# Tuning a minibinder against a bacterial HEPN domain protein

The target was a bacterial RiboL-PSP-HEPN domain-containing protein, possibly a single domain of it. Its binding site consisted of largely hydrophobic helical surfaces and the loops adjoining them.

Target sequence: MSKSLEKFNVSIQDSKNLLDMFDKQSKSNPENAEVLKRAGLVMAFTAWETYVEDRLTESLSLQMKLIKGCSLGDFFQKKLDEELKRFNTPTSDKTKKLYKDFLGIEDVTEGWKWSNYEPAKSREQLNKWIALRGEIVHHAKGVSTNPQPHIVKKDDLSKCITFLEGLVKTFDAYVEKVL

The starting binder, 64 residues in three helices: MSYYEALRELARHIRPGSSRAEVDAALDDFLVQHERLAEEEGDPSLTPAEDARRLADNVDELHN

Structure prediction before any mutation:
């Protein structure tokens, strides 16, 4: 188990705690409870984004030590920093490109299979959850054109957390295998 | 071969248990690749000749 996976398992607990707080408050304070579900989804994807970046950096640890103090070290770090600066919520395509560019893994999303998920379904489902997160952020900033309020159903948050836990576990195992 | 592939190959050979001869050969191969890949990249900030000593020092530190 990578250090990145261990950290993800801790970080995703924040989203689980928000879901639990929603369950405890939904009848007594329903308007404020809705904020907890939206925050839970955002925190779940913060954990995902952090994992993707952490696992990449963890996998490069030895390589970066080898080139420390070299012109190549500065070059490599600059390319990584530029890519990560543009990297906000990593879709399947962005994740694939990142891991190909820096680790030489042709398609890391080919390892995204577990339970009833095949890679194509995993990519599609991840990108749908990311789109929902994007709508929540844009609605809060007043830039969304969607007339519906951004209601995150409890089932959606629970499903998203379960999905990300499965995805990250198989992602981590696949990266470990192909390194 | 890309820089990432070349660097990963070097790293594979400097792990604990590698012989000195294996480490030296892997470093020599990487220095050849560094020169070639820097020329292909065309970025003047890449200075393979200046890197060679630092790379050797880093390899020695990590191998020991």
């Amino acid at each position: 188990m990578s250090k990145s996976l261990e950290k993800f398992n801790v970080s995703i607990q924040d989203s689980k705690n928000l879901l639990d707080m929603f369950d405890k408050q939904s009848k007594s304070n329903p308007e404020n409870a809705e904020v907890l579900k939206r925050a839970g989804l955002v925190m779940a994807f913060t954990a995902w984004e952090t994992y993707v970046e952490d696992r990449l950096t963890e996998s490069l640890s030895l390589q970066m030590k080898l080139i420390k103090g070299c012109s190549l070290g500065d070059f490599f770090q600059k390319k990584l920093d530029e890519e990560l600066k543009r990297f906000n919520t990593p879709t399947s395509d962005k994740t694939k490109k990142l891991y190909k560019d820096f680790l030489g893994i042709e398609d890391v999303t080919e390892g995204w299979k577990w339970s009833n998920y095949e890679p194509a379904k995993s990519r599609e489902q991840l990108n749908k959850w990311i789109a929902l997160r994007g709508e929540i952020v844009h609605h809060a900033k007043g830039v969304s054109t969607n007339p519906q309020p951004h209601i995150v159903k409890k089932d959606d948050l629970s499903k998203c957390i379960t999905f990300l836990e499965g995805l990250v576990k198989t992602f981590d195992a696949y990266v470990e295998k192909v390194l | 071969m890309s820089y990432y592939e070349a660097l990963r190959e070097l790293a594979r050979h400097i792990r604990p248990g590698s012989s000195r001869a294996e480490v030296d050969a892997a470093l020599d191969d990487f220095l050849v690749q560094h020169e070639r890949l820097a020329e292909e990249e065309g970025d003047p900030s890449l200075t393979p000749a200046e890197d060679a000593r630092r790379l050797a020092d880093n390899v020695d530190e990590l191998h020991n």

On the target, L62, L66 and I67 led through a short loop ending at C70 into a helix bearing S71, L72, F75 and F76, with D101 to L103 nearby. All structures and binding effects described here came from calculation rather than experiment. Each mutant was made from, and compared with, the baseline, meaning the best design up to that point.

## 1. L10A/L46Y

Binder L10, in helix 1, rested against target L66, while L46, in the loop before helix 3, covered target L72 and F75. The double mutant was predicted to bind far more weakly, and no reliable complex emerged. Shrinking one leucine and enlarging the other may have spoiled the hydrophobic fit, though neither mutation could be blamed alone.

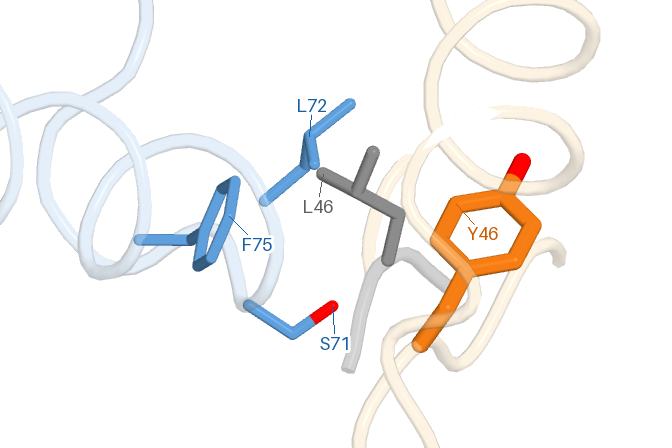
L46Y beside target S71, L72 and F75, with the old side chain gray, the new one orange and the target's residues blue. In every panel, a dashed line is a polar contact in that particular model; the text goes by what most predictions agree on, which may be fewer bonds.

## 2. L46A/V59K

Binder L46 lay against target L72 and F75, and V59, in helix 3, only grazed target L66. Together these mutations were predicted to be very harmful, leaving the binder's placement uncertain. Lost packing at the loop, a new charge beside a hydrophobic surface, or both could have been responsible.

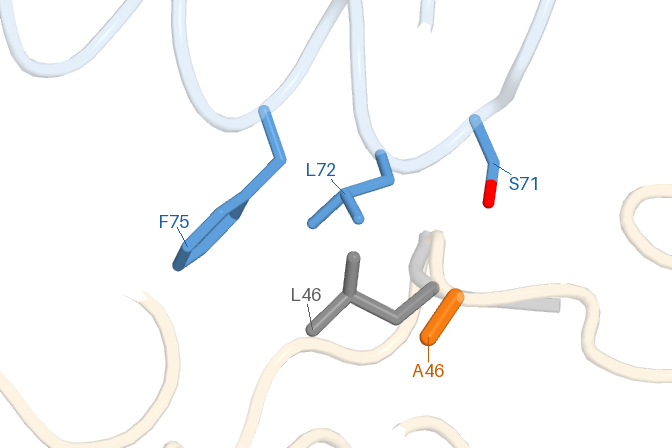
L46A, overlaid on the baseline's pose, with target S71, L72 and F75.

## 3. L7Y/I14V

Binder L7, in helix 1, nestled among target Q63, L66, I67 and F76, while I14, in the following loop, brushed target L62 and L66. The mutant was predicted to bind more weakly.

Y7 still met target Q63 and L66 and hydrogen-bonded to the Q63 backbone, but it lost I67 and F76. V14 kept only a glancing contact with target L66. Tyrosine may have fitted this hydrophobic recess less well than leucine, although its effect was not isolated.

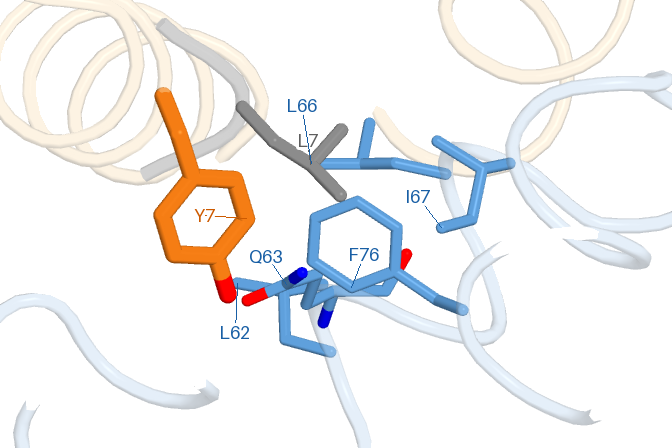
L7Y among target L62, Q63, L66, I67 and F76.

## 4. L55R

Binder L55, in helix 3, pressed against target I67 and C70. Arginine here was predicted to be severely harmful, and no dependable binding mode was found. It probably forced a charge into a sheltered, nonpolar spot with nothing to compensate for the loss of surrounding water.

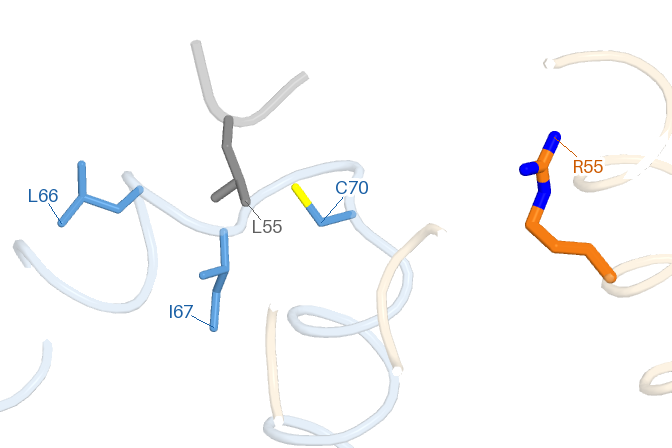
L55R, overlaid on the baseline's pose, with target L66, I67 and C70.

## 5. L62V

Near the end of helix 3, the binder's L62 touched the target's L62, K65 and L66. Valine was predicted to be harmless but offered no gain, so the starting design remained the baseline. V62 let go of target K65 and kept both leucines, suggesting that a smaller hydrophobic side chain sufficed.

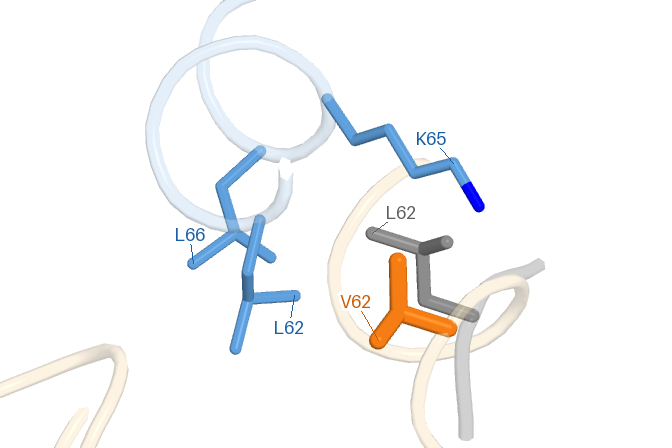
Binder L62V facing target L62, K65 and L66.

## 6. Y4V/L55I

Binder Y4, early in helix 1, contacted target F76, D101 and F102, and L55 met target I67 and C70. This mutant was predicted to bind more tightly and became the baseline, carrying both mutations forward.

V4 retained target F76 and F102 and exchanged D101 for L103. I55 held only target C70, while binder N58 gained a hydrogen bond to the backbone of target K65. Compact valine may have suited its nonpolar neighbours better than tyrosine, but this mutant alone could not divide the credit.

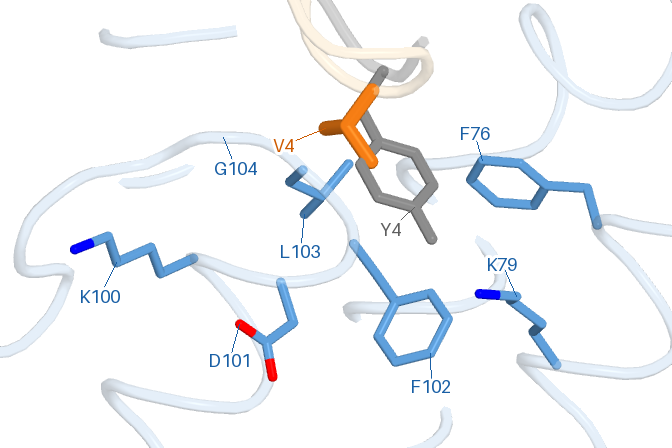
Y4V near target F76, K79 and the stretch from K100 to G104.

## 7. H34Y

Binder H34, in helix 2, leaned on target L72. Predicted binding was essentially unchanged with tyrosine, and the mutation was not kept. Y34 preserved that contact and added a hydrogen bond to target S71. An added hydrogen bond often yields little, because both partners must give up bonds to water.

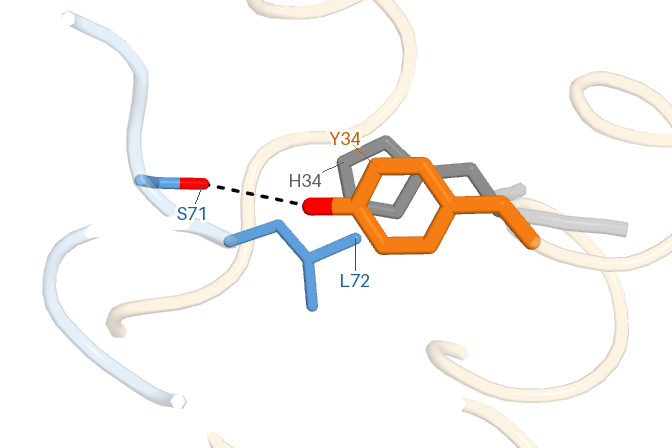
H34Y next to target S71 and L72.

## 8. H13N

Binder H13, at the end of helix 1, had no lasting contact with the target. The mutation was predicted to be harmless, and the baseline stood. N13 had no steady partner either, which probably explained the tolerance. Nearby, binder R12 gained a hydrogen bond to the backbone of target V178 without evident benefit.

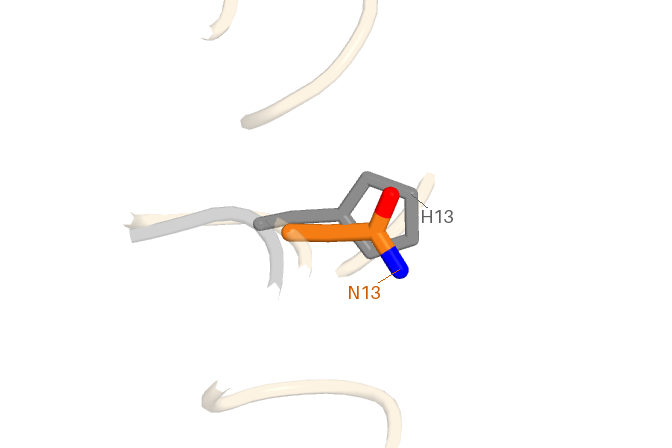
H13N, with no target residue close enough to be drawn.

## 9. V4Y/E41I

Binder V4 touched target F76, F102 and L103. E41, in helix 2, lay against target F75 and could form a salt bridge with target K79. The pair was predicted to be harmful.

The restored Y4 traded target L103 for D101, while I41 kept F75 but lost the salt bridge. Either the bulkier ring or the missing charge could have accounted for the decline.

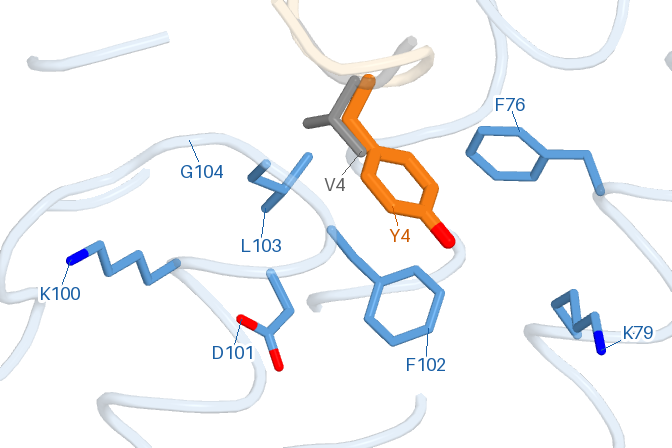
V4Y near target F76, K79 and the stretch from K100 to G104.

## 10. E41I

This mutant changed only binder E41, the partner of target F75 and K79. It was predicted to bind about as tightly as the baseline and was not adopted.

I41 had no salt bridge and merely skimmed target F75, so the charge pair appeared dispensable. By comparison, V4Y was the likely source of harm in mutant 9, supporting valine over tyrosine at position 4.

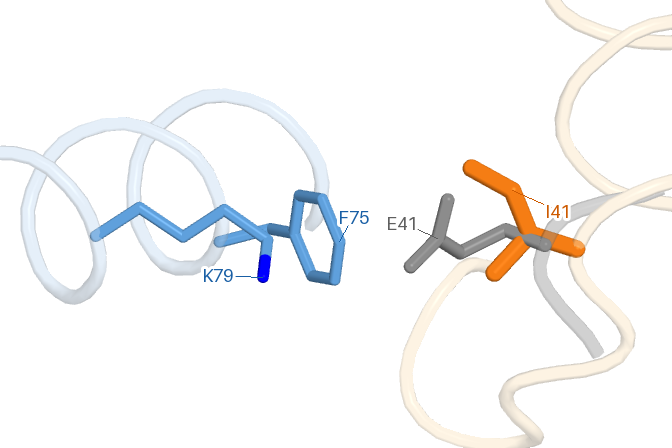
E41I beside target F75 and K79.

## 11. L46R/L62V

Binder L46 covered target L72 and F75, and binder L62 met target L62, K65 and L66. Weaker binding was predicted for the combination.

R46 left its hydrophobic partners and only brushed target S71, while V62 again kept the target's L62 and L66. Since L62V had appeared harmless in the starting design, arginine was the likelier cause.

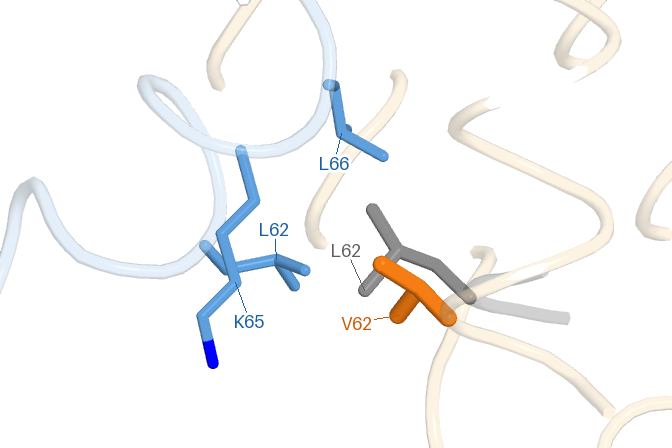
Binder L62V alongside target L62, K65 and L66.

## 12. D51Y

Binder D51, in helix 3, sat against target C70 and S71, hydrogen-bonding to the S71 side chain and the backbone of S71 and L72. The mutant was predicted to bind far more weakly and could not be placed with confidence.

Aspartate is well suited to capping the exposed backbone NH groups at the start of a helix, where target S71 and L72 lay. A large, neutral tyrosine presumably could not take over that role.

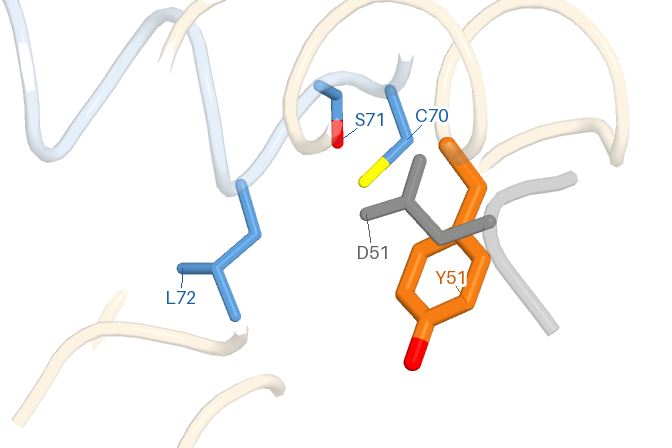
D51Y, overlaid on the baseline's pose, with target C70, S71 and L72.

## 13. L46G

This mutation removed the binder loop side chain that rested on target L72 and F75. It was predicted to be harmful.

G46 made no persistent contact, and although binder P44 now reached target F75, that apparently did not compensate. This single mutation supported a role for leucine in packing, and perhaps in steadying the loop. It also hinted that the larger losses in mutants 1 and 2 involved more than the absence of L46.

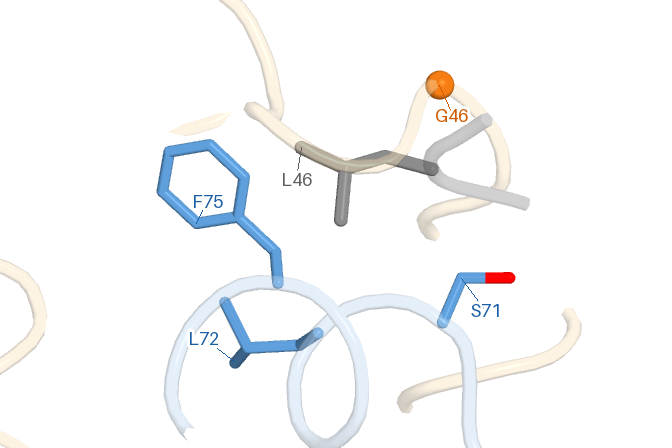
L46G near target S71, L72 and F75.

## 14. N58G

Binder N58, in helix 3, hydrogen-bonded to the backbone of target K65, L66 and K68 and lay against L66. Glycine was predicted to be harmless, leaving the baseline in place. G58 lost those bonds and scarcely reached target L66, while binder L37 gained contact with target F75. The contacts did not readily explain why so little changed.

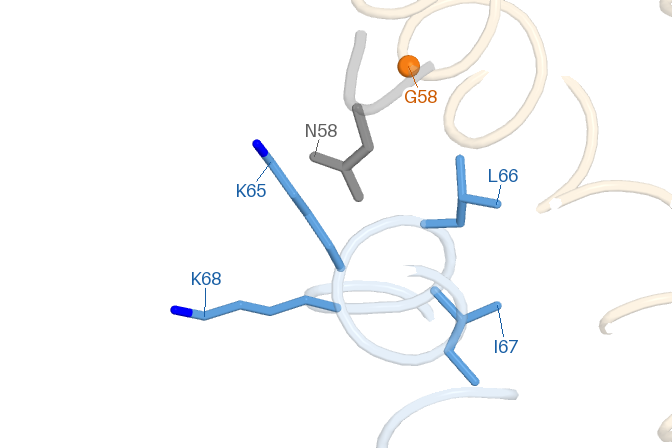
N58G beside target K65, L66, I67 and K68.

## 15. I55M

Binder I55 contacted target C70. Methionine made no appreciable difference to predicted binding, so isoleucine stayed. M55 touched target I67 instead. With leucine, isoleucine and methionine all accommodated and arginine not, hydrophobic character seemed to matter more here than exact shape.

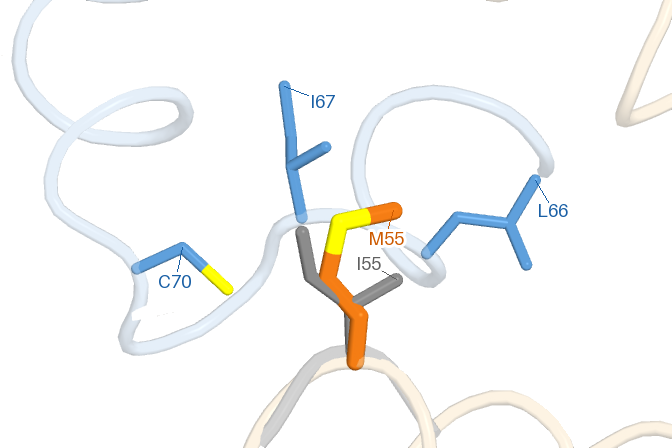
I55M near target L66, I67 and C70.

## 16. T47D/N58L

Binder T47, in the loop before helix 3, hydrogen-bonded to target S71 through both backbone and side chain, and N58 bonded to the target backbone at K65, L66 and K68. The mutations were predicted to be jointly harmless but were not carried forward.

D47 kept only its backbone bond to target S71, and L58 rested on target L66 without hydrogen bonds. As with N58G, the side-chain bonds appeared expendable.

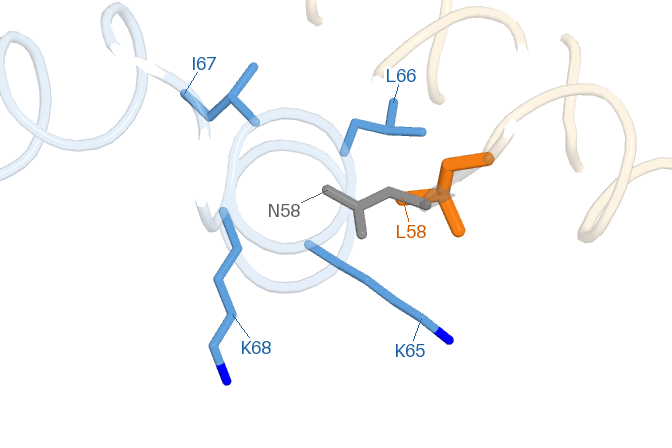
N58L beside target K65, L66, I67 and K68.

## 17. S45K

Binder S45, in the same loop, made only faint contact with target S71. Lysine was predicted to be helpful, and this mutant became the baseline.

K45 was just as marginal to the interface, so its own contacts did not explain the gain. Elsewhere, binder R12 bonded to the backbone of target V178, and binder E5 reached target G104, close to the like-charged E106. Binder V4 and L7 lost some packing. An indirect effect on loop shape or overall charge was possible.

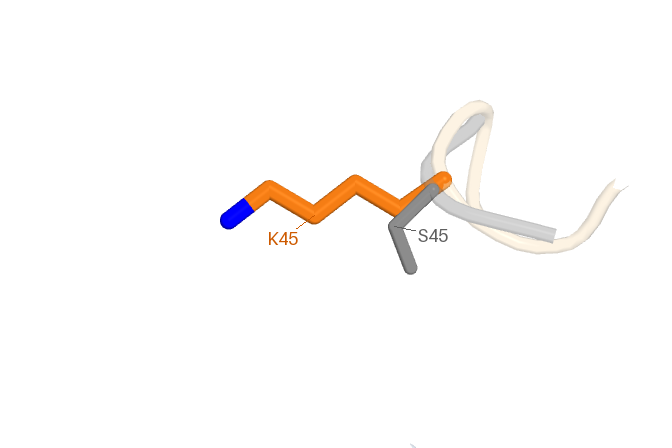
S45K, with no target residue near enough to be drawn.

## What this target wanted from a binder

The best design was Y4V/S45K/L55I, which was predicted to bind far more tightly than the start.

Final sequence: MSYVEALRELARHIRPGSSRAEVDAALDDFLVQHERLAEEEGDPKLTPAEDARRIADNVDELHN

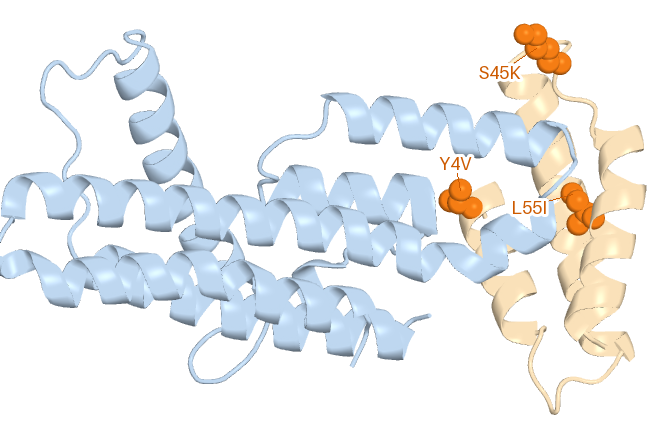
The final complex, with the target pale blue, the binder pale orange and the side chains changed by Y4V/S45K/L55I as orange spheres.

The predictions favored a polar anchor surrounded by aliphatic side chains. The apparent anchor was binder D51, capping the target helix at S71 and L72. Around it, the preferred residues were leucine at 46 against target F75, a hydrophobic residue at 55 by target I67 and C70, and valine at 4 near target F102. Leucines at 7 and 10, against target L66, also seemed worth keeping, though they were changed only in double mutants. Lysine at 45 was favored for reasons that remained unclear.

Binder positions 13, 34, 41, 47, 58 and 62 tolerated the substitutions tried, even when hydrogen bonds or a salt bridge disappeared. The predictions argued against tyrosine at 4 or 51, and possibly at 7, against arginine at 55 and probably at 46, and against stripping away the side chain of L46.